Researcher: The target is a bacterial hydrogenase maturation protease, and the binder is a 90-residue helical miniprotein.

The target sequence is MKKRVREGKIVILGVGNLLLGDEGVGVHLIQKLREMEIGEGIELVDGGTSLLDFIPQREDVSKLIIVDAIKLGGKPGTTYKICVDSSLLKGAKGMTSLHQLGVVETLAIAQKMGKLPPTIIIGIEPKEIGYGLKLSSEVERKMGKMVNLILGEVKDKRN

The starting binder is MKKKKKRRKKSRRIKKEIRKFFREVMKSIDSPEVREEAEKIFEKQKPELAQIVARNEKGGFSGVIESPEFQNFMQDFLREVIRIEREMKR

Co-folded model of the target and the binder:
């Protein structure tokens, strides 16, 4: 039987603004995941609007999964997986649109402050932003897919 | 002189805009029962909200809405609304 406890923790950090509809999706997903049995060694963090404050700098974190609304010009409800590496954080040529994402800028700051664990961003394209708690139908329909993408990254360990 | 009267008039308008903003947020809650409970929670927190508005009203309605204090207040409030909503679905 494999001992998971010594392989480090996976942190799932949901971020967003519950006041701005689809911009709250990361927080909604954390609340949804908290109702599920997702396994040991997984830490669910509701970062709200304060991403930088919640990025883990601990050595016991082997993977960071950030869940957020991501505007890349896709159709509302389009899902994204962005693997964060040093080229992305340094703004390498050819990655200019991804570098301008607020989450990437924040991760670059965090990397300058200390060691950043291996990081994946799982995003979803929001519909137009309005004040309200409710997710758009486009994003709401994809909540199950987002959960599956997140859990897929939890099960996709470094083998 | 006129500055004080103008400032009090601006403050009343900002409070009115905040109430309108809150009504729009409450309309986004589908369940009337959840909305009613959310209103009860909000009524208890009105004194705190009033202080937040007073501290940030120099920037007008936008200054209040965008302030970290107001944002944190609303995030905590909406987290409670989500909790109530999920409890009532059980």
């Amino acid at each position: 039987m494999k001992k998971r406890v010594r392989e480090g923790k996976i942190v799932i950090l949901g971020v967003g603004n519950l006041l701005l509809g689809d911009e709250g999706v990361g927080v909604h997903l954390i609340q949804k995941l908290r109702e599920m049995e997702i396994g040991e060694g997984i830490e669910l963090v509701d970062g709200g609007t304060s991403l930088l404050d919640f990025i883990p700098q601990r050595e016991d974190v082997s993977k960071l999964i950030i869940v957020d609304a991501i505007k890349l010009g896709g159709k509302p409800g389009t899902t994204y997986k962005i693997c964060v590496d040093s080229s992305l954080l340094k703004g390498a040529k050819g990655m200019t649109s991804l570098h301008q994402l607020g989450v990437v800028e924040t991760l670059a700051i965090a990397q300058k402050m200390g060691k950043l664990p291996p990081t994946i961003i799982i995003g979803i394209e929001p519909k137009e932003i309005g004040y309200g708690l409710k997710l758009s139908s486009e994003v709401e329909r994809k909540m199950g897919k987002m959960v599956n993408l997140i859990l897929g990254e939890v099960k996709d360990k470094r083998n | 002189m006129k500055k004080k009267k103008k400032r009090r008039k601006k403050s009343r308008r900002i409070k009115k805009e905040i109430r309108k903003f809150f009504r729009e947020v409450m309309k986004s809650i589908d369940s009337p029962e959840v909305r009613e409970e959310a209103e009860k929670i909000f009524e208890k927190q009105k004194p705190e909200l009033a202080q937040i508005v007073a501290r940030n009203e120099k920037g007008g309605f936008s200054g209040v809405i965008e302030s970290p204090e107001f944002q944190n207040f609303m995030q905590d409030f909406l987290r409670e609304v989500i909790r109530i909503e999920r409890e009532m679905k059980r």

Where do they meet?

Modeller: The site spans the target's loop from Asn17 to Leu19, its loop from Tyr131 to Lys134, a helix bearing His28, Gln31, Lys32 and Glu35, and Asp46 on a strand. The binder approaches mainly with its first and fourth helices. Every structure and binding effect here is predicted, and none is measured.

Researcher: The first step is Q75E/L78N. The binder's Gln75 hydrogen-bonds to the target's Asn17 and Leu18 backbone, while its Leu78 lies against Leu18, Leu19 and Leu133.

Modeller: Predicted affinity decreases sharply, and no reliable pose emerges. Lost hydrogen bonding or a polar group among the leucines could be responsible.

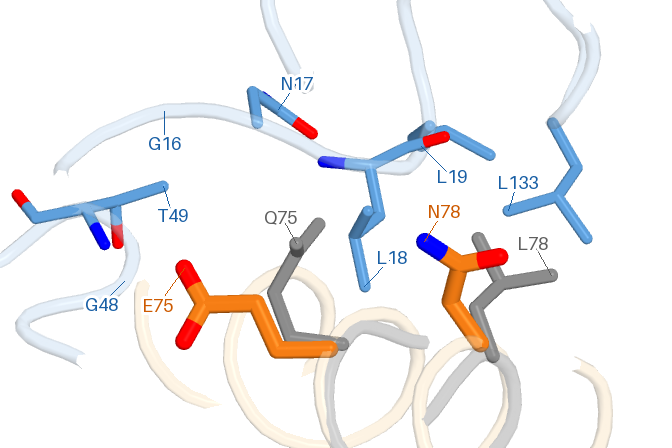
Q75E/L78N overlaid on the parent pose near Asn17, Leu18 and Leu133, with old side chains gray, new ones orange and target residues blue. These views use one predicted model apiece and draw its polar contacts as dashes; some don't hold up in repeat predictions, and the text doesn't count them.

Researcher: What about Q71L/L78R? The binder's Gln71 also hydrogen-bonds to Asn17.

Modeller: The predicted effect is strongly negative, with the pose uncertain. Burying arginine among leucines is probably costly, though Gln71's donor and acceptor groups go too.

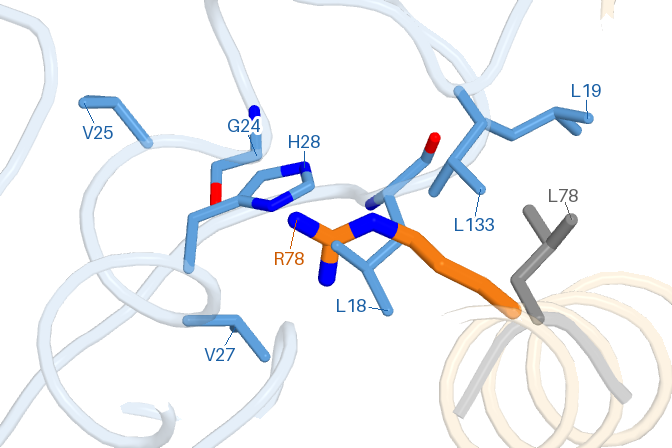
L78R overlaid on the parent pose near Leu18, Leu19 and Leu133.

Researcher: R86N replaces a binder arginine that forms a salt bridge with the target's Glu35.

Modeller: Predicted affinity is essentially unchanged, so the parent sequence stays. Asn86 only grazes Glu35, suggesting that bridge adds little.

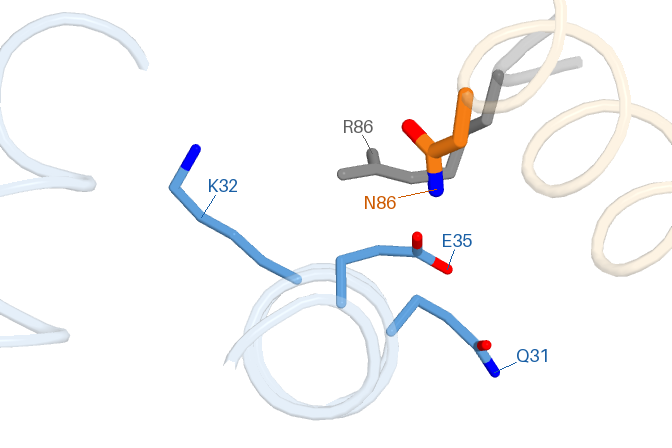
R86N beside Gln31, Lys32 and Glu35.

Researcher: In F21G/R79F, the binder's Phe21 starts against Leu19 and Tyr131, and its Arg79 pairs with Asp46.

Modeller: This badly underperforms in silico and has no dependable pose. Losing either the aromatic packing or the salt bridge might explain it.

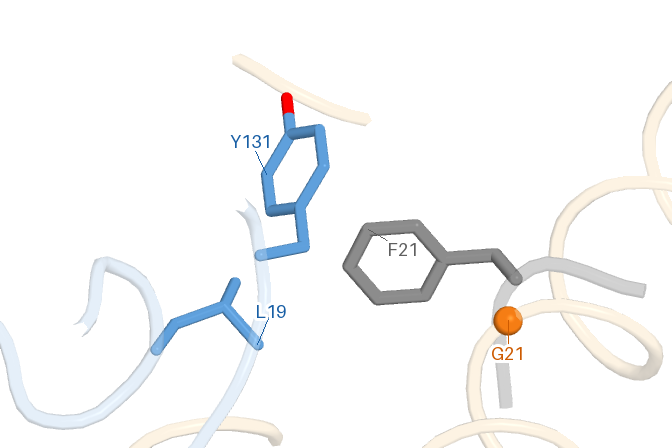
F21G overlaid on the parent pose near Leu19 and Tyr131.

Researcher: Q75N/R79K changes the binder's partners for the Asn17 loop and Asp46.

Modeller: Predicted affinity decreases steeply, leaving the placement unclear. Both substitutions keep similar chemistry but shorten the side chain, so reach may matter at one or both positions.

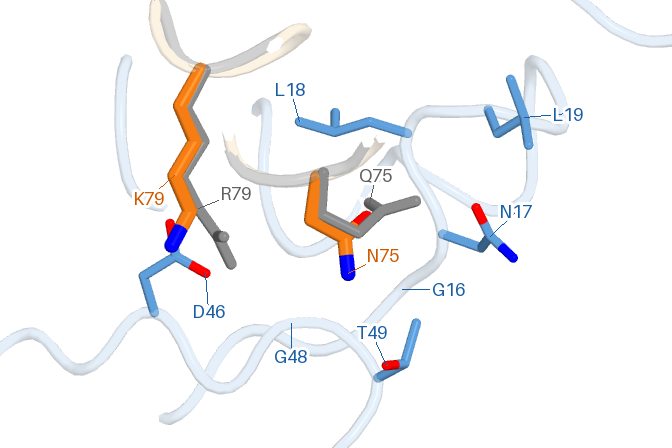
Q75N/R79K overlaid on the parent pose near Asn17, Leu18 and Asp46.

Researcher: And I82L? The binder's Ile82 touches Leu18, His28, Gln31 and Leu133.

Modeller: It outperforms in silico and becomes the parent sequence. Leu82 keeps those neighbours except Leu18, so contacts don't explain the gain. Leucine's greater preference for helices may contribute.

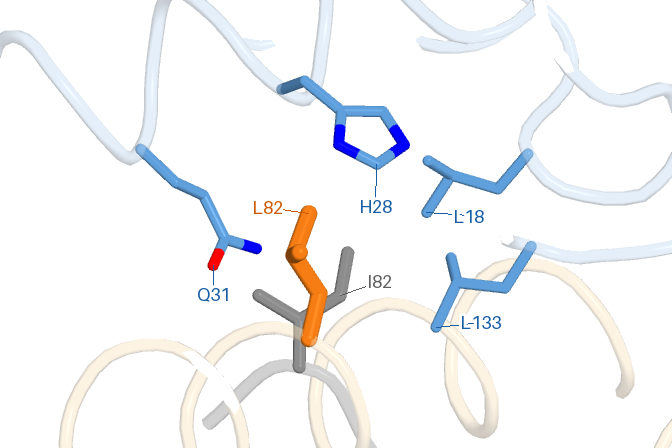
I82L among Leu18, His28, Gln31 and Leu133.

Researcher: Next is F21L/S28E. Phe21 meets Leu19 and Tyr131, while the binder's Ser28 sits against Gly132 and hydrogen-bonds to the Leu133 backbone.

Modeller: The predicted effect is negative. Leu21 keeps both partners, and Glu28 adds contact and a backbone hydrogen bond with Lys134. Perhaps the smaller leucine packs less fully, or glutamate is costly to hold against the loop.

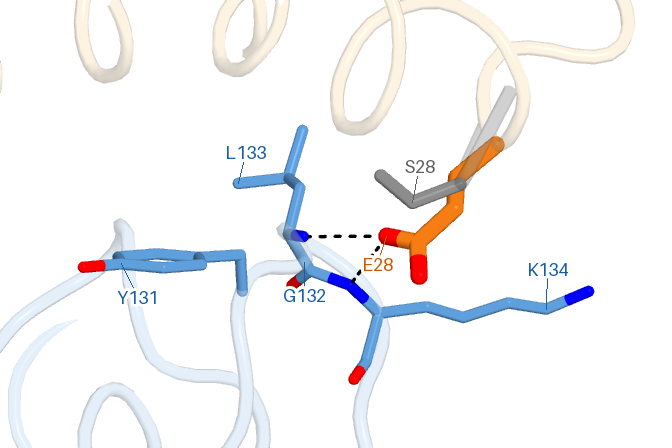
S28E beside Gly132, Leu133 and Lys134.

Researcher: L78H/L82W alters the binder residue on the target's leucine patch and the one against His28, Gln31 and Leu133.

Modeller: A large decrease in affinity is predicted, without a trustworthy pose. Histidine's polarity and tryptophan's bulk are both plausible causes.

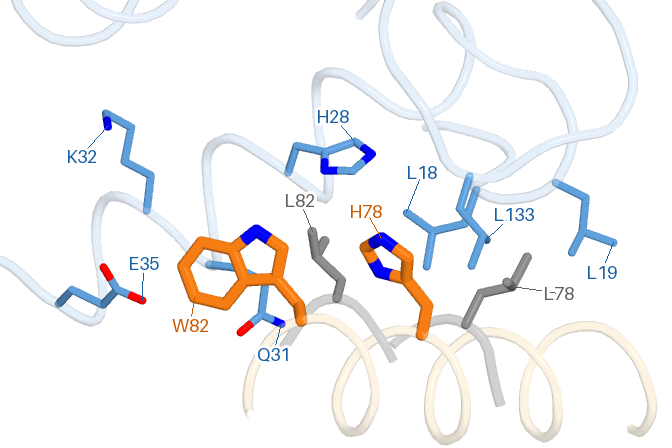
L78H/L82W near Leu18, Leu19, His28 and Leu133.

Researcher: What does L78Q do alone, where the binder contacts Leu18, Leu19 and Leu133?

Modeller: The variant underperforms heavily in silico, and its pose is unresolved. Glutamine is close to leucine in size, which suggests the patch needs a nonpolar partner.

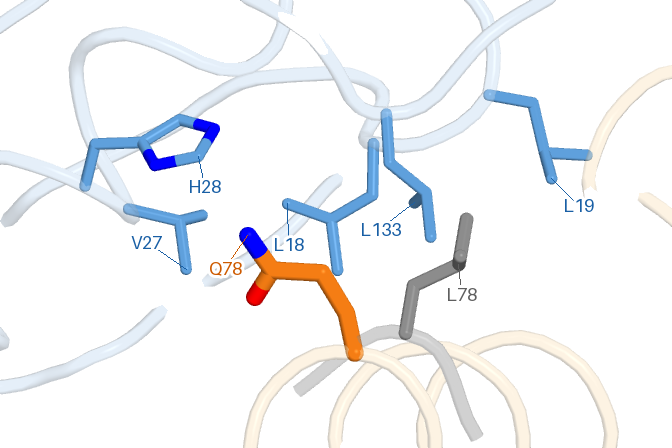
L78Q near Leu18, Leu19 and Leu133.

Researcher: F21Y/L82A changes the binder's ring beside Leu19 and Tyr131, and its leucine beside His28.

Modeller: The predicted effect is severely negative, with no convincing arrangement. The added hydroxyl may fit poorly, or alanine may leave a cavity.

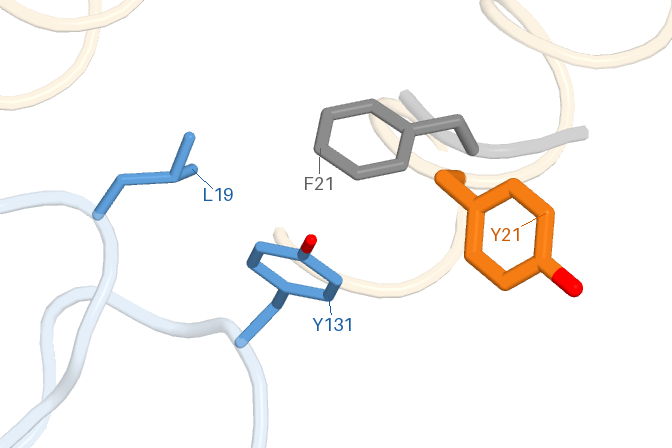
F21Y overlaid on the parent pose near Leu19 and Tyr131.

Researcher: Now E24K/R86Y. The binder's Glu24 has no consistent target contact. Its Arg86 now touches Gln31, pairs with Glu35 and sits close to the positive Lys32.

Modeller: Predicted affinity increases, and both substitutions are carried forward. Tyr86 rests against Gln31 and Lys32, the binder's Arg90 bridges to Glu35, and Lys24 makes no lasting contact. Ring packing and relief of repulsion may help, but neither substitution is tested alone.

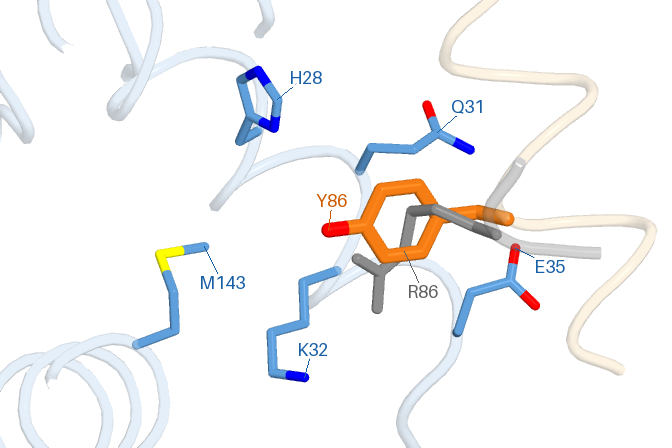
R86Y beside Gln31, Lys32 and Glu35.

Researcher: Q75R replaces the binder glutamine that hydrogen-bonds to Asn17 and the Leu18 backbone.

Modeller: Predicted affinity decreases greatly. Arg75 loses those bonds and merely brushes Leu18 and Thr49. The loop seems to need an amide at glutamine's length.

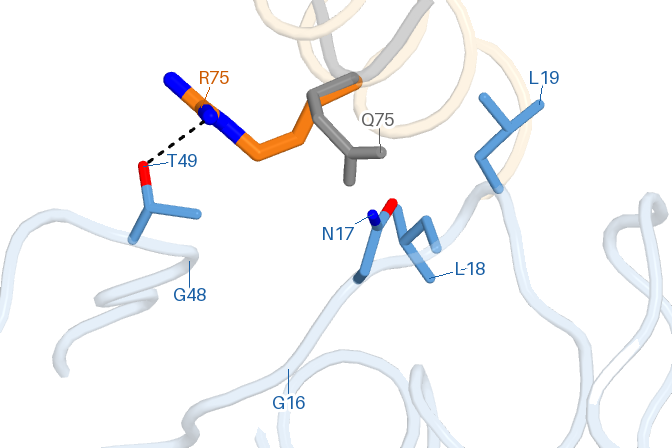
Q75R near Asn17, Leu18 and Thr49.

Researcher: Q75A/L82F changes that same glutamine and Leu82, which now contacts the target's Val27, His28 and Gln31.

Modeller: It underperforms by a wide margin in silico, with no secure pose. Alanine cannot make the side-chain hydrogen bonds, and phenylalanine may crowd the target helix.

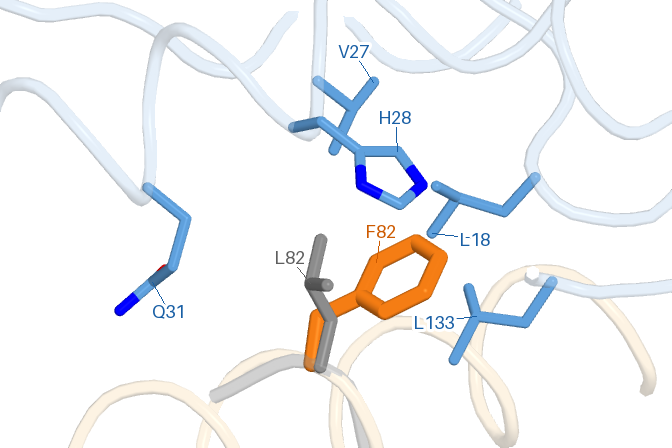
L82F overlaid on the parent pose near Val27, His28 and Gln31.

Researcher: L82K/R83Y replaces that leucine and the binder's Arg83, which lies against Gln31.

Modeller: The predicted effect is very negative, and the docking is uncertain. A partly buried charge at 82 is a likely cause, although Tyr83 may contribute.

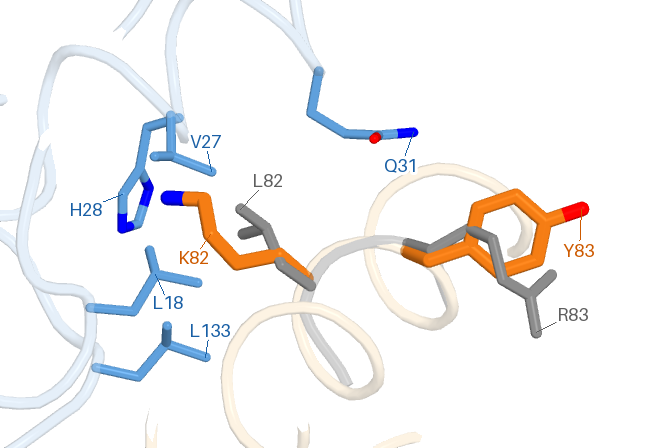
L82K/R83Y overlaid on the parent pose near Val27, His28 and Gln31.

Researcher: In V25I/E87K, the binder's Val25 touches Leu19, while its Glu87 has no regular partner on the target.

Modeller: This pair outperforms in silico and joins the parent sequence. Ile25 reaches both Leu19 and Tyr131, while Lys87 just skims Glu35. Leu82 also regains Leu18, and Tyr86 hydrogen-bonds to His28. Fuller packing and a more favourable charge near Glu35 could each help.

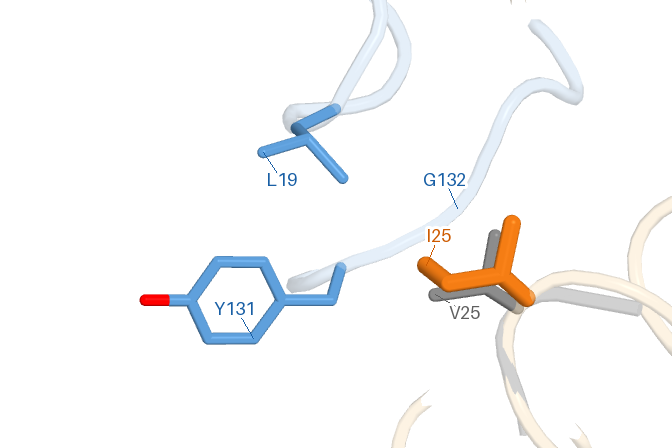
V25I beside Leu19, Tyr131 and Gly132.

Researcher: What about I25Q, at that contact with Leu19 and Tyr131?

Modeller: Predicted affinity decreases drastically. Gln25 leaves Leu19 and only lightly meets Tyr131, Gly132 and Leu133, while the binder's Ser28 loses its packing with Gly132. A polar amide apparently cannot replace the hydrocarbon here.

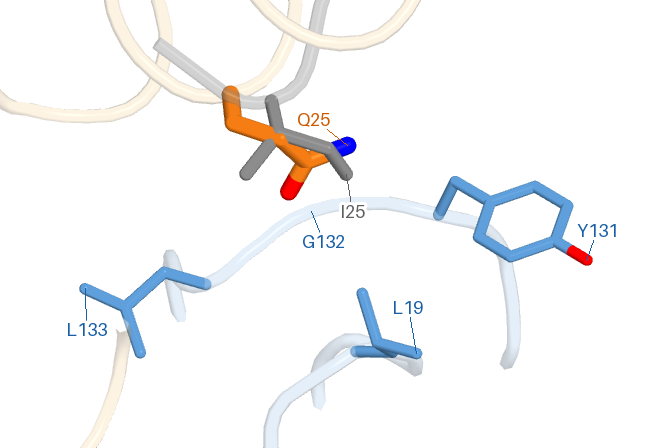
I25Q near Leu19, Tyr131, Gly132 and Leu133.

Researcher: L78F puts an aromatic ring where the binder's leucine meets Leu18, Leu19 and Leu133.

Modeller: The predicted effect is strongly negative. Phe78 keeps those partners and adds Gly132, but the binder's Phe21 and Ile25 both lose Leu19, and Ile25 loses Tyr131. The larger ring probably displaces the first helix's packing, so size matters as well as hydrophobicity.

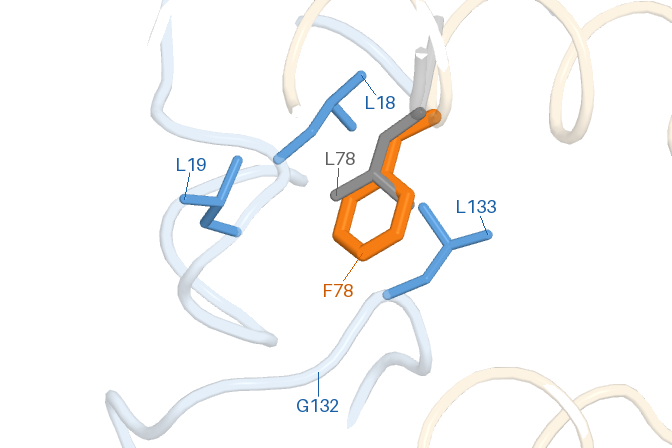
L78F among Leu18, Leu19, Gly132 and Leu133.

Researcher: Which design is best overall?

Modeller: The one carrying E24K/V25I/I82L/R86Y/E87K, which far outperforms the start in silico and has a confidently predicted interface.

Its sequence is MKKKKKRRKKSRRIKKEIRKFFRKIMKSIDSPEVREEAEKIFEKQKPELAQIVARNEKGGFSGVIESPEFQNFMQDFLREVLRIEYKMKR

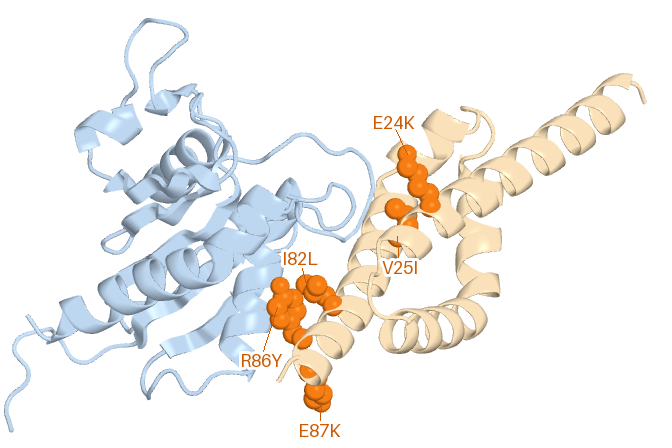
The final complex, with the target pale blue, the binder pale orange and side chains that differ from the start as orange spheres.

Researcher: What does this target want from a binder?

Modeller: The predictions favour a closely fitted nonpolar core: binder Leu78 on the target's Leu18, Leu19 and Leu133, Leu82 extending toward His28, and Phe21 and Ile25 against Leu19 and Tyr131. Beside it, they favour Gln75 hydrogen-bonding to the Asn17 loop.

At the rim, the best model has binder Ser28 bonded to the Leu133 backbone, Asp30 paired with Lys134, Arg79 paired with Asp46, and a neutral ring at 86 against His28 and Lys32. Evidence for these is weaker, since Asp30 is never varied and Ser28, Arg79 and Tyr86, like Phe21, appear only in paired substitutions. A salt bridge from position 86 looks dispensable.

The predictions argue against polar residues at 25 or 78, an aromatic ring at 78 and replacing Gln75. Less certainly, they also disfavour bulky, tiny or charged side chains at 82.